Engineer: A glutamine lies on a strand of our target, a thioesterase domain-containing protein from Alicyclobacillus, in a site it shares with leucines and charged residues. The binder is a nanobody, numbered sequentially rather than by an antibody scheme.

The target sequence is: MRFILQPLDQFLGFQYQRLSSARVLILLQLKPIHFNSVGVVHGGIISTMVDVAMSNLVEADENGVQRAVTTDLHTTFVTGATGEMLAAEASIVKQGRRLMYAECEVRNDQDQLVARSVGTFFMKQTE

The starting nanobody is: DVQLQASGGGSVQAGGSLRLSCVASQNLRDLAYMGWYRQVPGSQRERVALITEEATLYAGSVEGRFTISRDNAKNSIYLQMNNLKPEDSAVYYCRARKRGDYWGQGTQVTVSS

The predicted pose of the binder on its target:
Amino acid sequence: MRFILQPLDQFLGFQYQRLSSARVLILLQLKPIHFNSVGVVHGGIISTMVDVAMSNLVEADENGVQRAVTTDLHTTFVTGATGEMLAAEASIVKQGRRLMYAECEVRNDQDQLVARSVGTFFMKQTE
Amino acid sequence: DVQLQASGGGSVQAGGSLRLSCVASQNLRDLAYMGWYRQVPGSQRERVALITEEATLYAGSVEGRFTISRDNAKNSIYLQMNNLKPEDSAVYYCRARKRGDYWGQGTQVTVSS
């Protein structure tokens, strides 16, 4: 099943795994560029990570173009992230005809919950 | 539940090699990822390597020396450890992620100078 192809993901170092038709994993090896001025992972990196993870719950088209777009994303930052790795696991909560509701949890090397997110995605027409 | 059995630990001199094995009780394709962690007494477990069907990740301290691999037919992952150093001495644990975390029993690796 195809993933969305976009340069930002490669620049940030995201690695994808489709776990099932309803579950996606993003792995990130942490590098200095991911950290903010106080020494924890930048909230924007985490927000991008969860958006990418949930967006990939919808298989991309043959050219790697996404078939759904984010309409709402709410991320709760539970603990400042440090260490060498983050894992984002996204799951479909509800798949409607035009809207998909999804959730995502981000955990570190020690399986501590770093962030929890929910999102709504609008399904593009394929006409 | 995922049950994990790790093996292959032992004692070697610095510069030597060891290969760890971990057998899962489920098809590896049903797991989000697997990996190797290690722990020195008094410290937290640290990630050594992770593997999915598509990707591998390594801790900076082992990159270039250790190689993680998987064999779906045998429901197994492996850690080939080359050019071992005394600081690699630890108890090594196999981990599997599905919905929750599952850990194998540790296997001791001891590297003498």

Analyst: That glutamine is the target's Gln17. All structures and outcomes here are computed predictions, plausible but unverified by measurement. Each trial is compared with the parent, the best design so far.

Engineer: What does E54D do in the binder's CDR2?

Analyst: It ranks lower. The backbone of Glu54 hydrogen-bonds to the target's Gln17, whereas the variant has no reliable placement. Aspartate keeps the charge with less reach, but the contacts don't explain the drop.

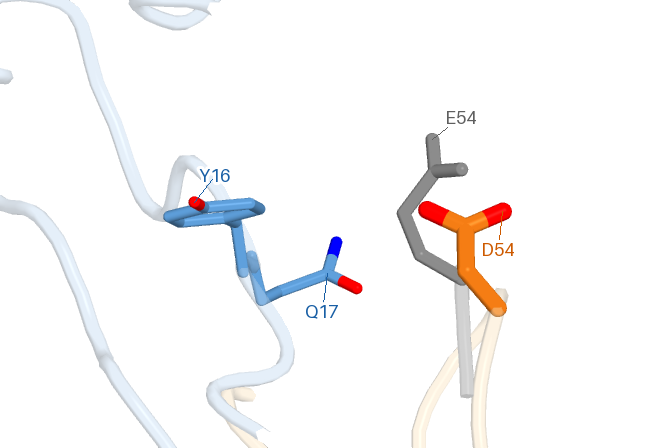
E54D is shown near target Tyr16 and Gln17, with the old side chain gray, the new one orange and target residues blue. Here and below, any dashes link polar atoms that lie close in one sampled model; the text counts only contacts that most of the models share.

Engineer: And D101S, in CDR3?

Analyst: This edit is predicted to strengthen binding and is carried forward. Asp101 sits near the target's Asp111, negative against negative. Serine hydrogen-bonds to that carboxylate instead, probably turning repulsion into attraction. The binder's Arg47 also gains a hydrogen bond to target Gln29.

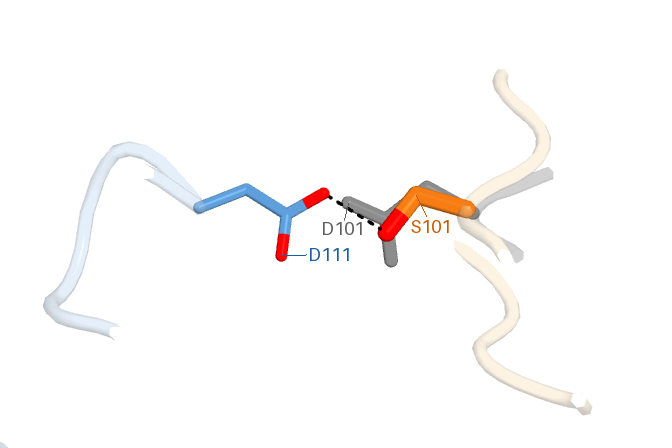
D101S is shown beside target Asp111.

Engineer: What about K98R in the same loop?

Analyst: The ranking is about unchanged, so the parent stays. Lys98 bonds through its backbone to target Arg23, while arginine only grazes Arg23 and Glu89. That bond seems to matter little.

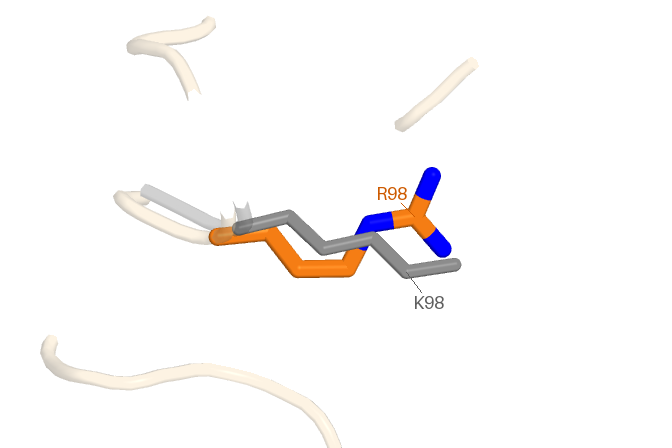
K98R is shown with no target residue close enough to draw.

Engineer: How does Y33L fare in CDR1?

Analyst: It ranks far lower. Tyr33 rests against target Leu25, and with leucine the complex cannot be modelled with confidence. A smaller, branched side chain may be a poor substitute for the broad ring.

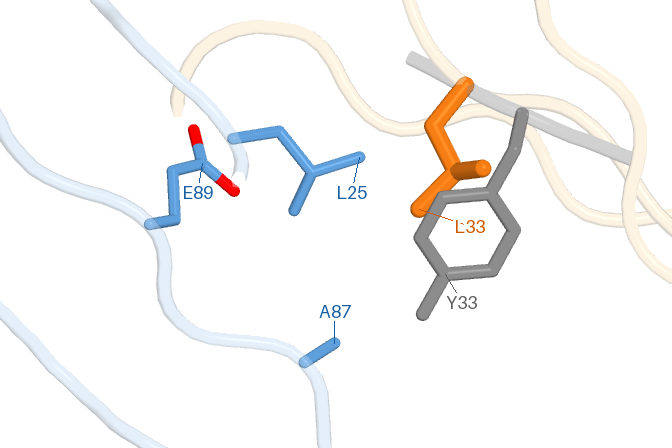
Y33L is shown with target Leu25, Ala87 and Glu89.

Engineer: What happens with R97Y in CDR3?

Analyst: Binding is predicted to weaken. Arg97 forms salt bridges with the target's Glu89 and Asp111, despite lying near its positive Arg107. Tyrosine only brushes these residues, suggesting that the bridges are worth more than relief from the repulsion.

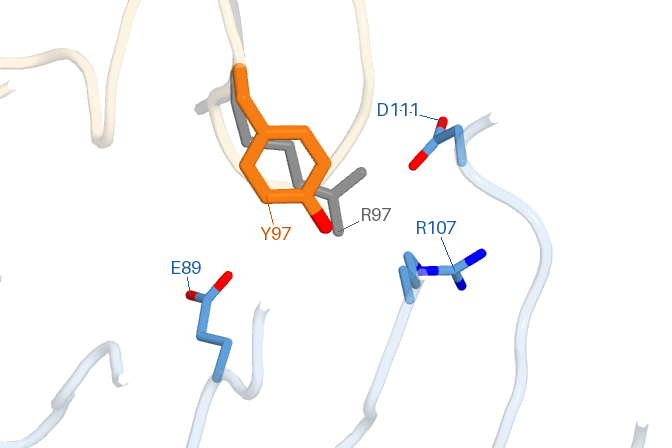
R97Y is shown with target Glu89, Arg107 and Asp111.

Engineer: Suppose L50I in CDR2 comes with R97M?

Analyst: The pair ranks far lower. In the parent, Leu50 lies against target Met85 and Arg97 bridges the acidic pair; the variant finds no dependable fit. Methionine cannot form salt bridges, and isoleucine branches differently from leucine, so either could contribute.

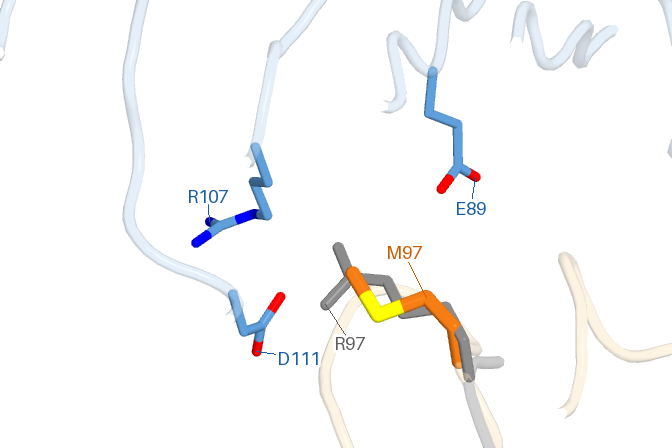
R97M is shown near target Glu89, Arg107 and Asp111.

Engineer: And R97N with R99W, both in CDR3?

Analyst: They are predicted to weaken binding greatly, and the docking becomes uncertain. Arg99 contacts target Arg23, so tryptophan removes a pairing of like charges, but it adds bulk. Asparagine, meanwhile, lacks Arg97's charge and reach. Their effects can't be separated.

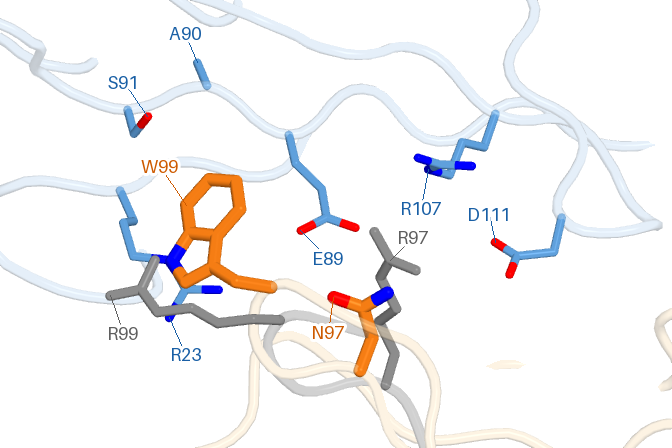
R97N and R99W are shown with target residues including Arg23, Glu89, Arg107 and Asp111.

Engineer: What about T52Y in CDR2 with S101H?

Analyst: That design ranks far lower, with no trustworthy arrangement to inspect. In the parent, Thr52 nestles against target Gln17 and hydrogen-bonds to it, while Ser101 bonds to target Asp111. Rings may not fit where these small hydroxyl side chains do.

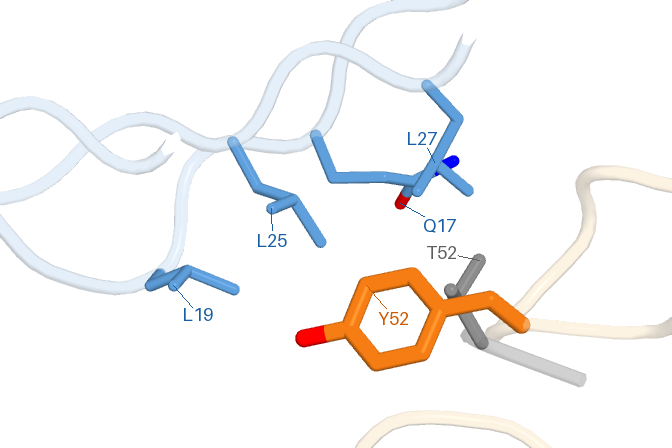
T52Y is shown with target Gln17, Leu19, Leu25 and Leu27.

Engineer: How about A32N in CDR1 with E54D?

Analyst: Together they rank higher and become the parent. Asn32 keeps alanine's contact with target Leu19 and adds hydrogen bonds to Arg23 and Glu89, as suits an amide that both donates and accepts. Glu54 merely rests against target Gln17 in the outgoing parent; Asp54 also bonds to it through backbone and side chain. Elsewhere, binder Tyr33 leaves target Leu25, and binder Arg99 no longer crowds Arg23's charge. Since E54D alone ranks lower on the starting design, either Asn32 outweighs it or its effect depends on context.

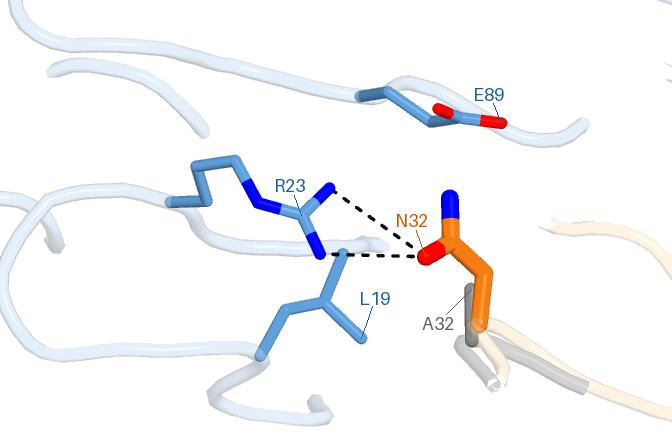
A32N is shown with target Leu19, Arg23 and Glu89.

Engineer: What do T56N in CDR2 and S101D do?

Analyst: Predicted binding weakens sharply, and no clear binding mode emerges. The parent's Thr56 bonds through its backbone to target Gln15, and Ser101 bonds to target Asp111. Restoring aspartate probably restores the repulsion, though T56N may share the blame.

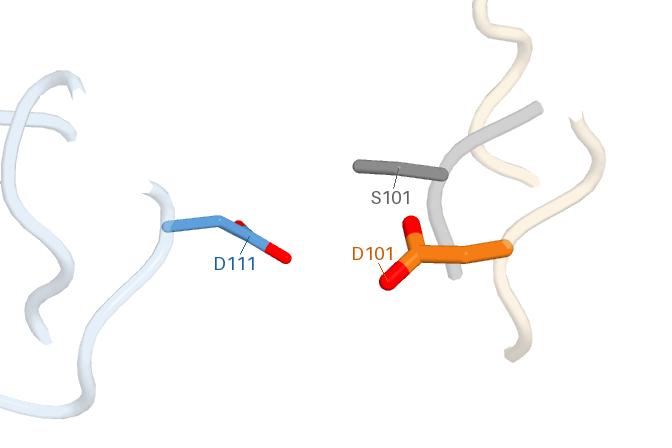
S101D is shown beside target Asp111.

Engineer: And A55I, in CDR2?

Analyst: It ranks higher and is kept. Ala55 reaches only the target's Gln15, whereas isoleucine spreads across Gln15, Tyr16, Gln17 and Leu27, apparently filling spare room with nonpolar bulk. Binder Tyr33 returns to target Leu25, and framework Gln44 meets target Gln110.

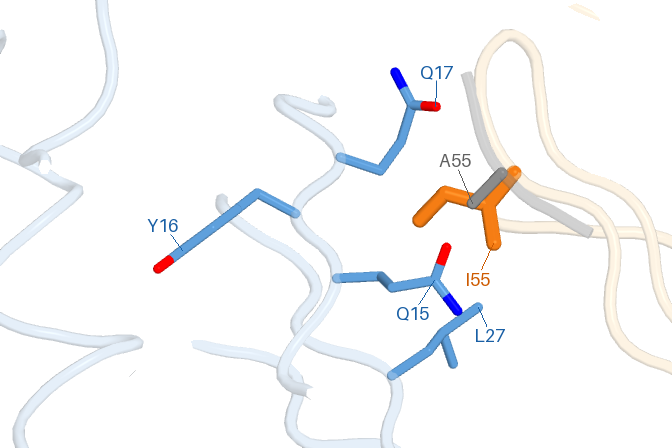
A55I is shown with target Gln15, Tyr16, Gln17 and Leu27.

Engineer: What about L57W, further along that loop?

Analyst: It ranks far below the parent. Leu57 sits against target Leu27; tryptophan instead lies on Glu84 and Met85 and hydrogen-bonds to Gln29. In the binder's framework, Arg47 gains a bond to the backbone of target Asn108 but loses its salt bridge to Glu84, while Tyr37 and Arg45 lose bonds to target Asp109 and Gln110. The large ring seems to disturb more than it adds.

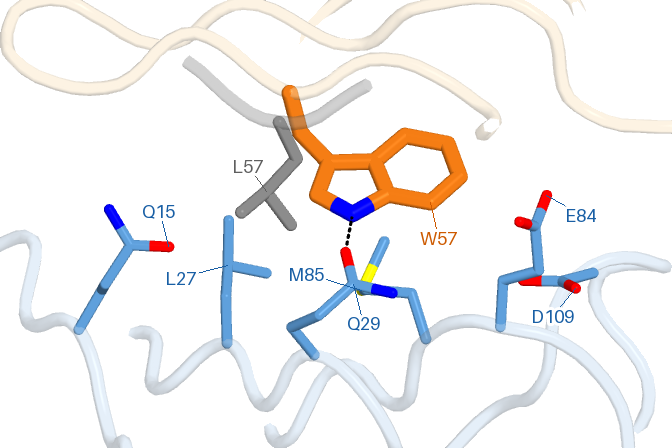
L57W is shown with target residues including Leu27, Gln29, Glu84 and Met85.

Engineer: How does T52F with R97I come out?

Analyst: Much weaker binding is predicted, without a credible docked structure. Phenylalanine lacks the hydroxyl that Thr52 offers target Gln17, and isoleucine cannot replace Arg97's bridges to target Glu89 and Asp111. Both losses could matter.

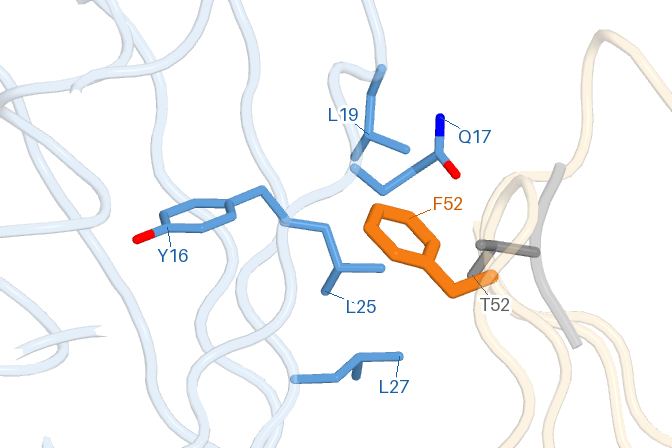
T52F, laid onto the earlier design's pose, is shown with target Tyr16, Gln17, Leu19, Leu25 and Leu27.

Engineer: And T52V by itself?

Analyst: It ranks far lower. Valine resembles threonine in shape, with a methyl replacing the hydroxyl. It touches target Gln17 and Leu25 but loses the hydrogen bond, and the binder's Glu53 and Asp54 lose their backbone bonds to Gln17 too. Binder Leu50 shifts from target Met85 to Leu27. The hydroxyl probably helps hold this stretch of loop against the glutamine.

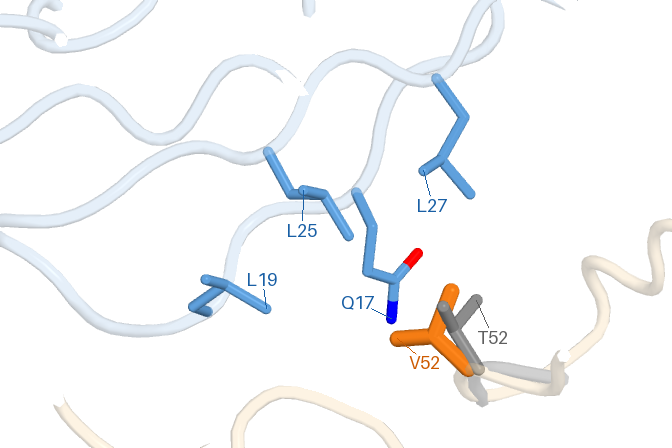
T52V is shown with target Gln17, Leu19, Leu25 and Leu27.

Engineer: What does K98L do in CDR3?

Analyst: The ranking hardly moves, and lysine stays. Either side chain only skims target Glu89, so the charge seems dispensable. Binder Tyr33 loses contact with target Leu25 at no evident cost, so that contact alone may not explain the Y33L result.

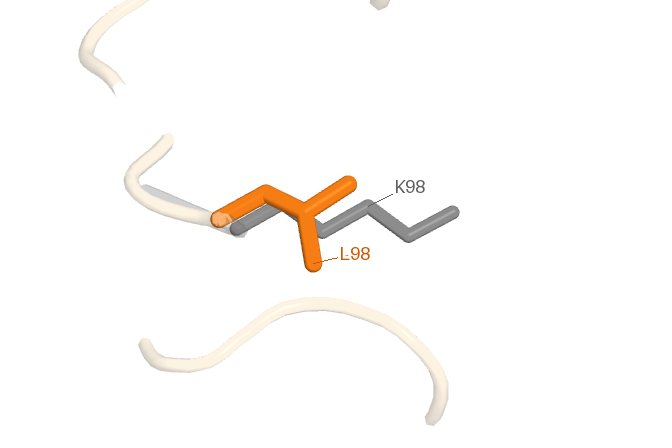
K98L is shown with no target residue within drawing distance.

Engineer: And A59S, in CDR2?

Analyst: Predicted binding is about the same, so the edit is not kept. Alanine and serine both sit at the fringe of target Glu84, and the added hydroxyl finds no target partner. Binder Leu50 loses its contact with target Met85.

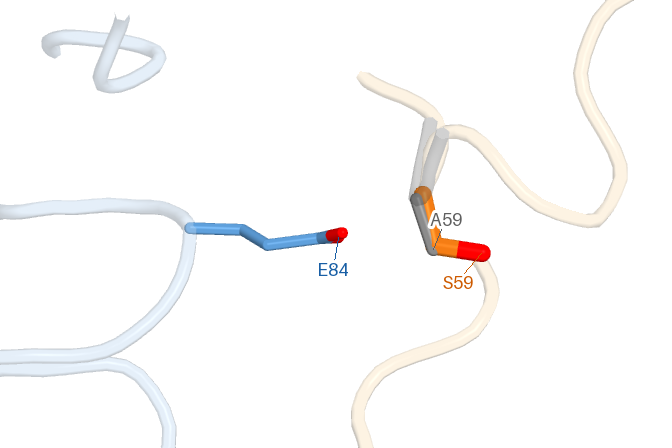
A59S is shown near target Glu84.

Engineer: What about T52Q with L57I?

Analyst: The combination ranks far lower and cannot be placed reliably. Glutamine is polar but may be too long to reproduce Thr52's bond to target Gln17, while isoleucine may fit target Leu27 less well than Leu57 does. Neither edit is isolated here.

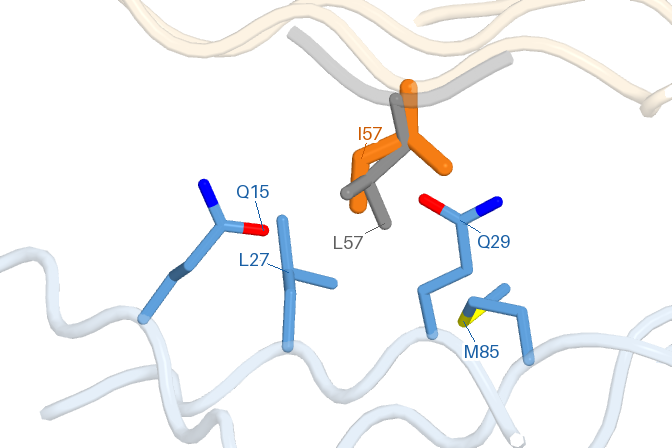
L57I is shown with target Gln15, Leu27, Gln29 and Met85.

Engineer: Which design is best overall?

Analyst: The one carrying A32N, E54D, A55I and D101S. It ranks far higher than the start, and its interface is predicted with confidence.

Its sequence is: DVQLQASGGGSVQAGGSLRLSCVASQNLRDLNYMGWYRQVPGSQRERVALITEDITLYAGSVEGRFTISRDNAKNSIYLQMNNLKPEDSAVYYCRARKRGSYWGQGTQVTVSS

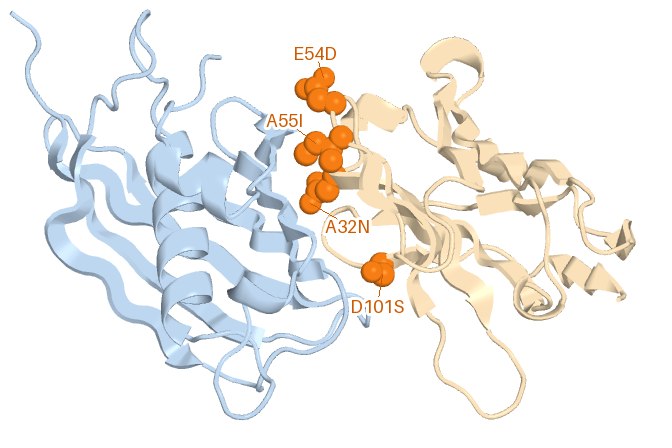
The whole final complex shows the target in pale blue and the binder in pale orange, with side chains that differ from the start as orange spheres.

Engineer: So what does this target want from a binder?

Analyst: The predictions favor short hydrogen-bonding side chains around target Gln17, above all Thr52, with Asp54 favored only in a design that also has Asn32 linking target Arg23 and Glu89. They favor medium-sized nonpolar Ile55 and Leu57 over target Leu27, and tyrosine over leucine at binder position 33. Facing the target's acidic Glu89 and Asp111, they favor positive Arg97 and neutral Ser101, supported by Arg95, while framework Arg47 bridges target Glu84 and Asp109. Binder positions 59 and 98 tolerate the edits tried. The predictions argue against losing the hydroxyl at 52 or the charge at 97, placing tryptophan at 57, or putting an acid at 101.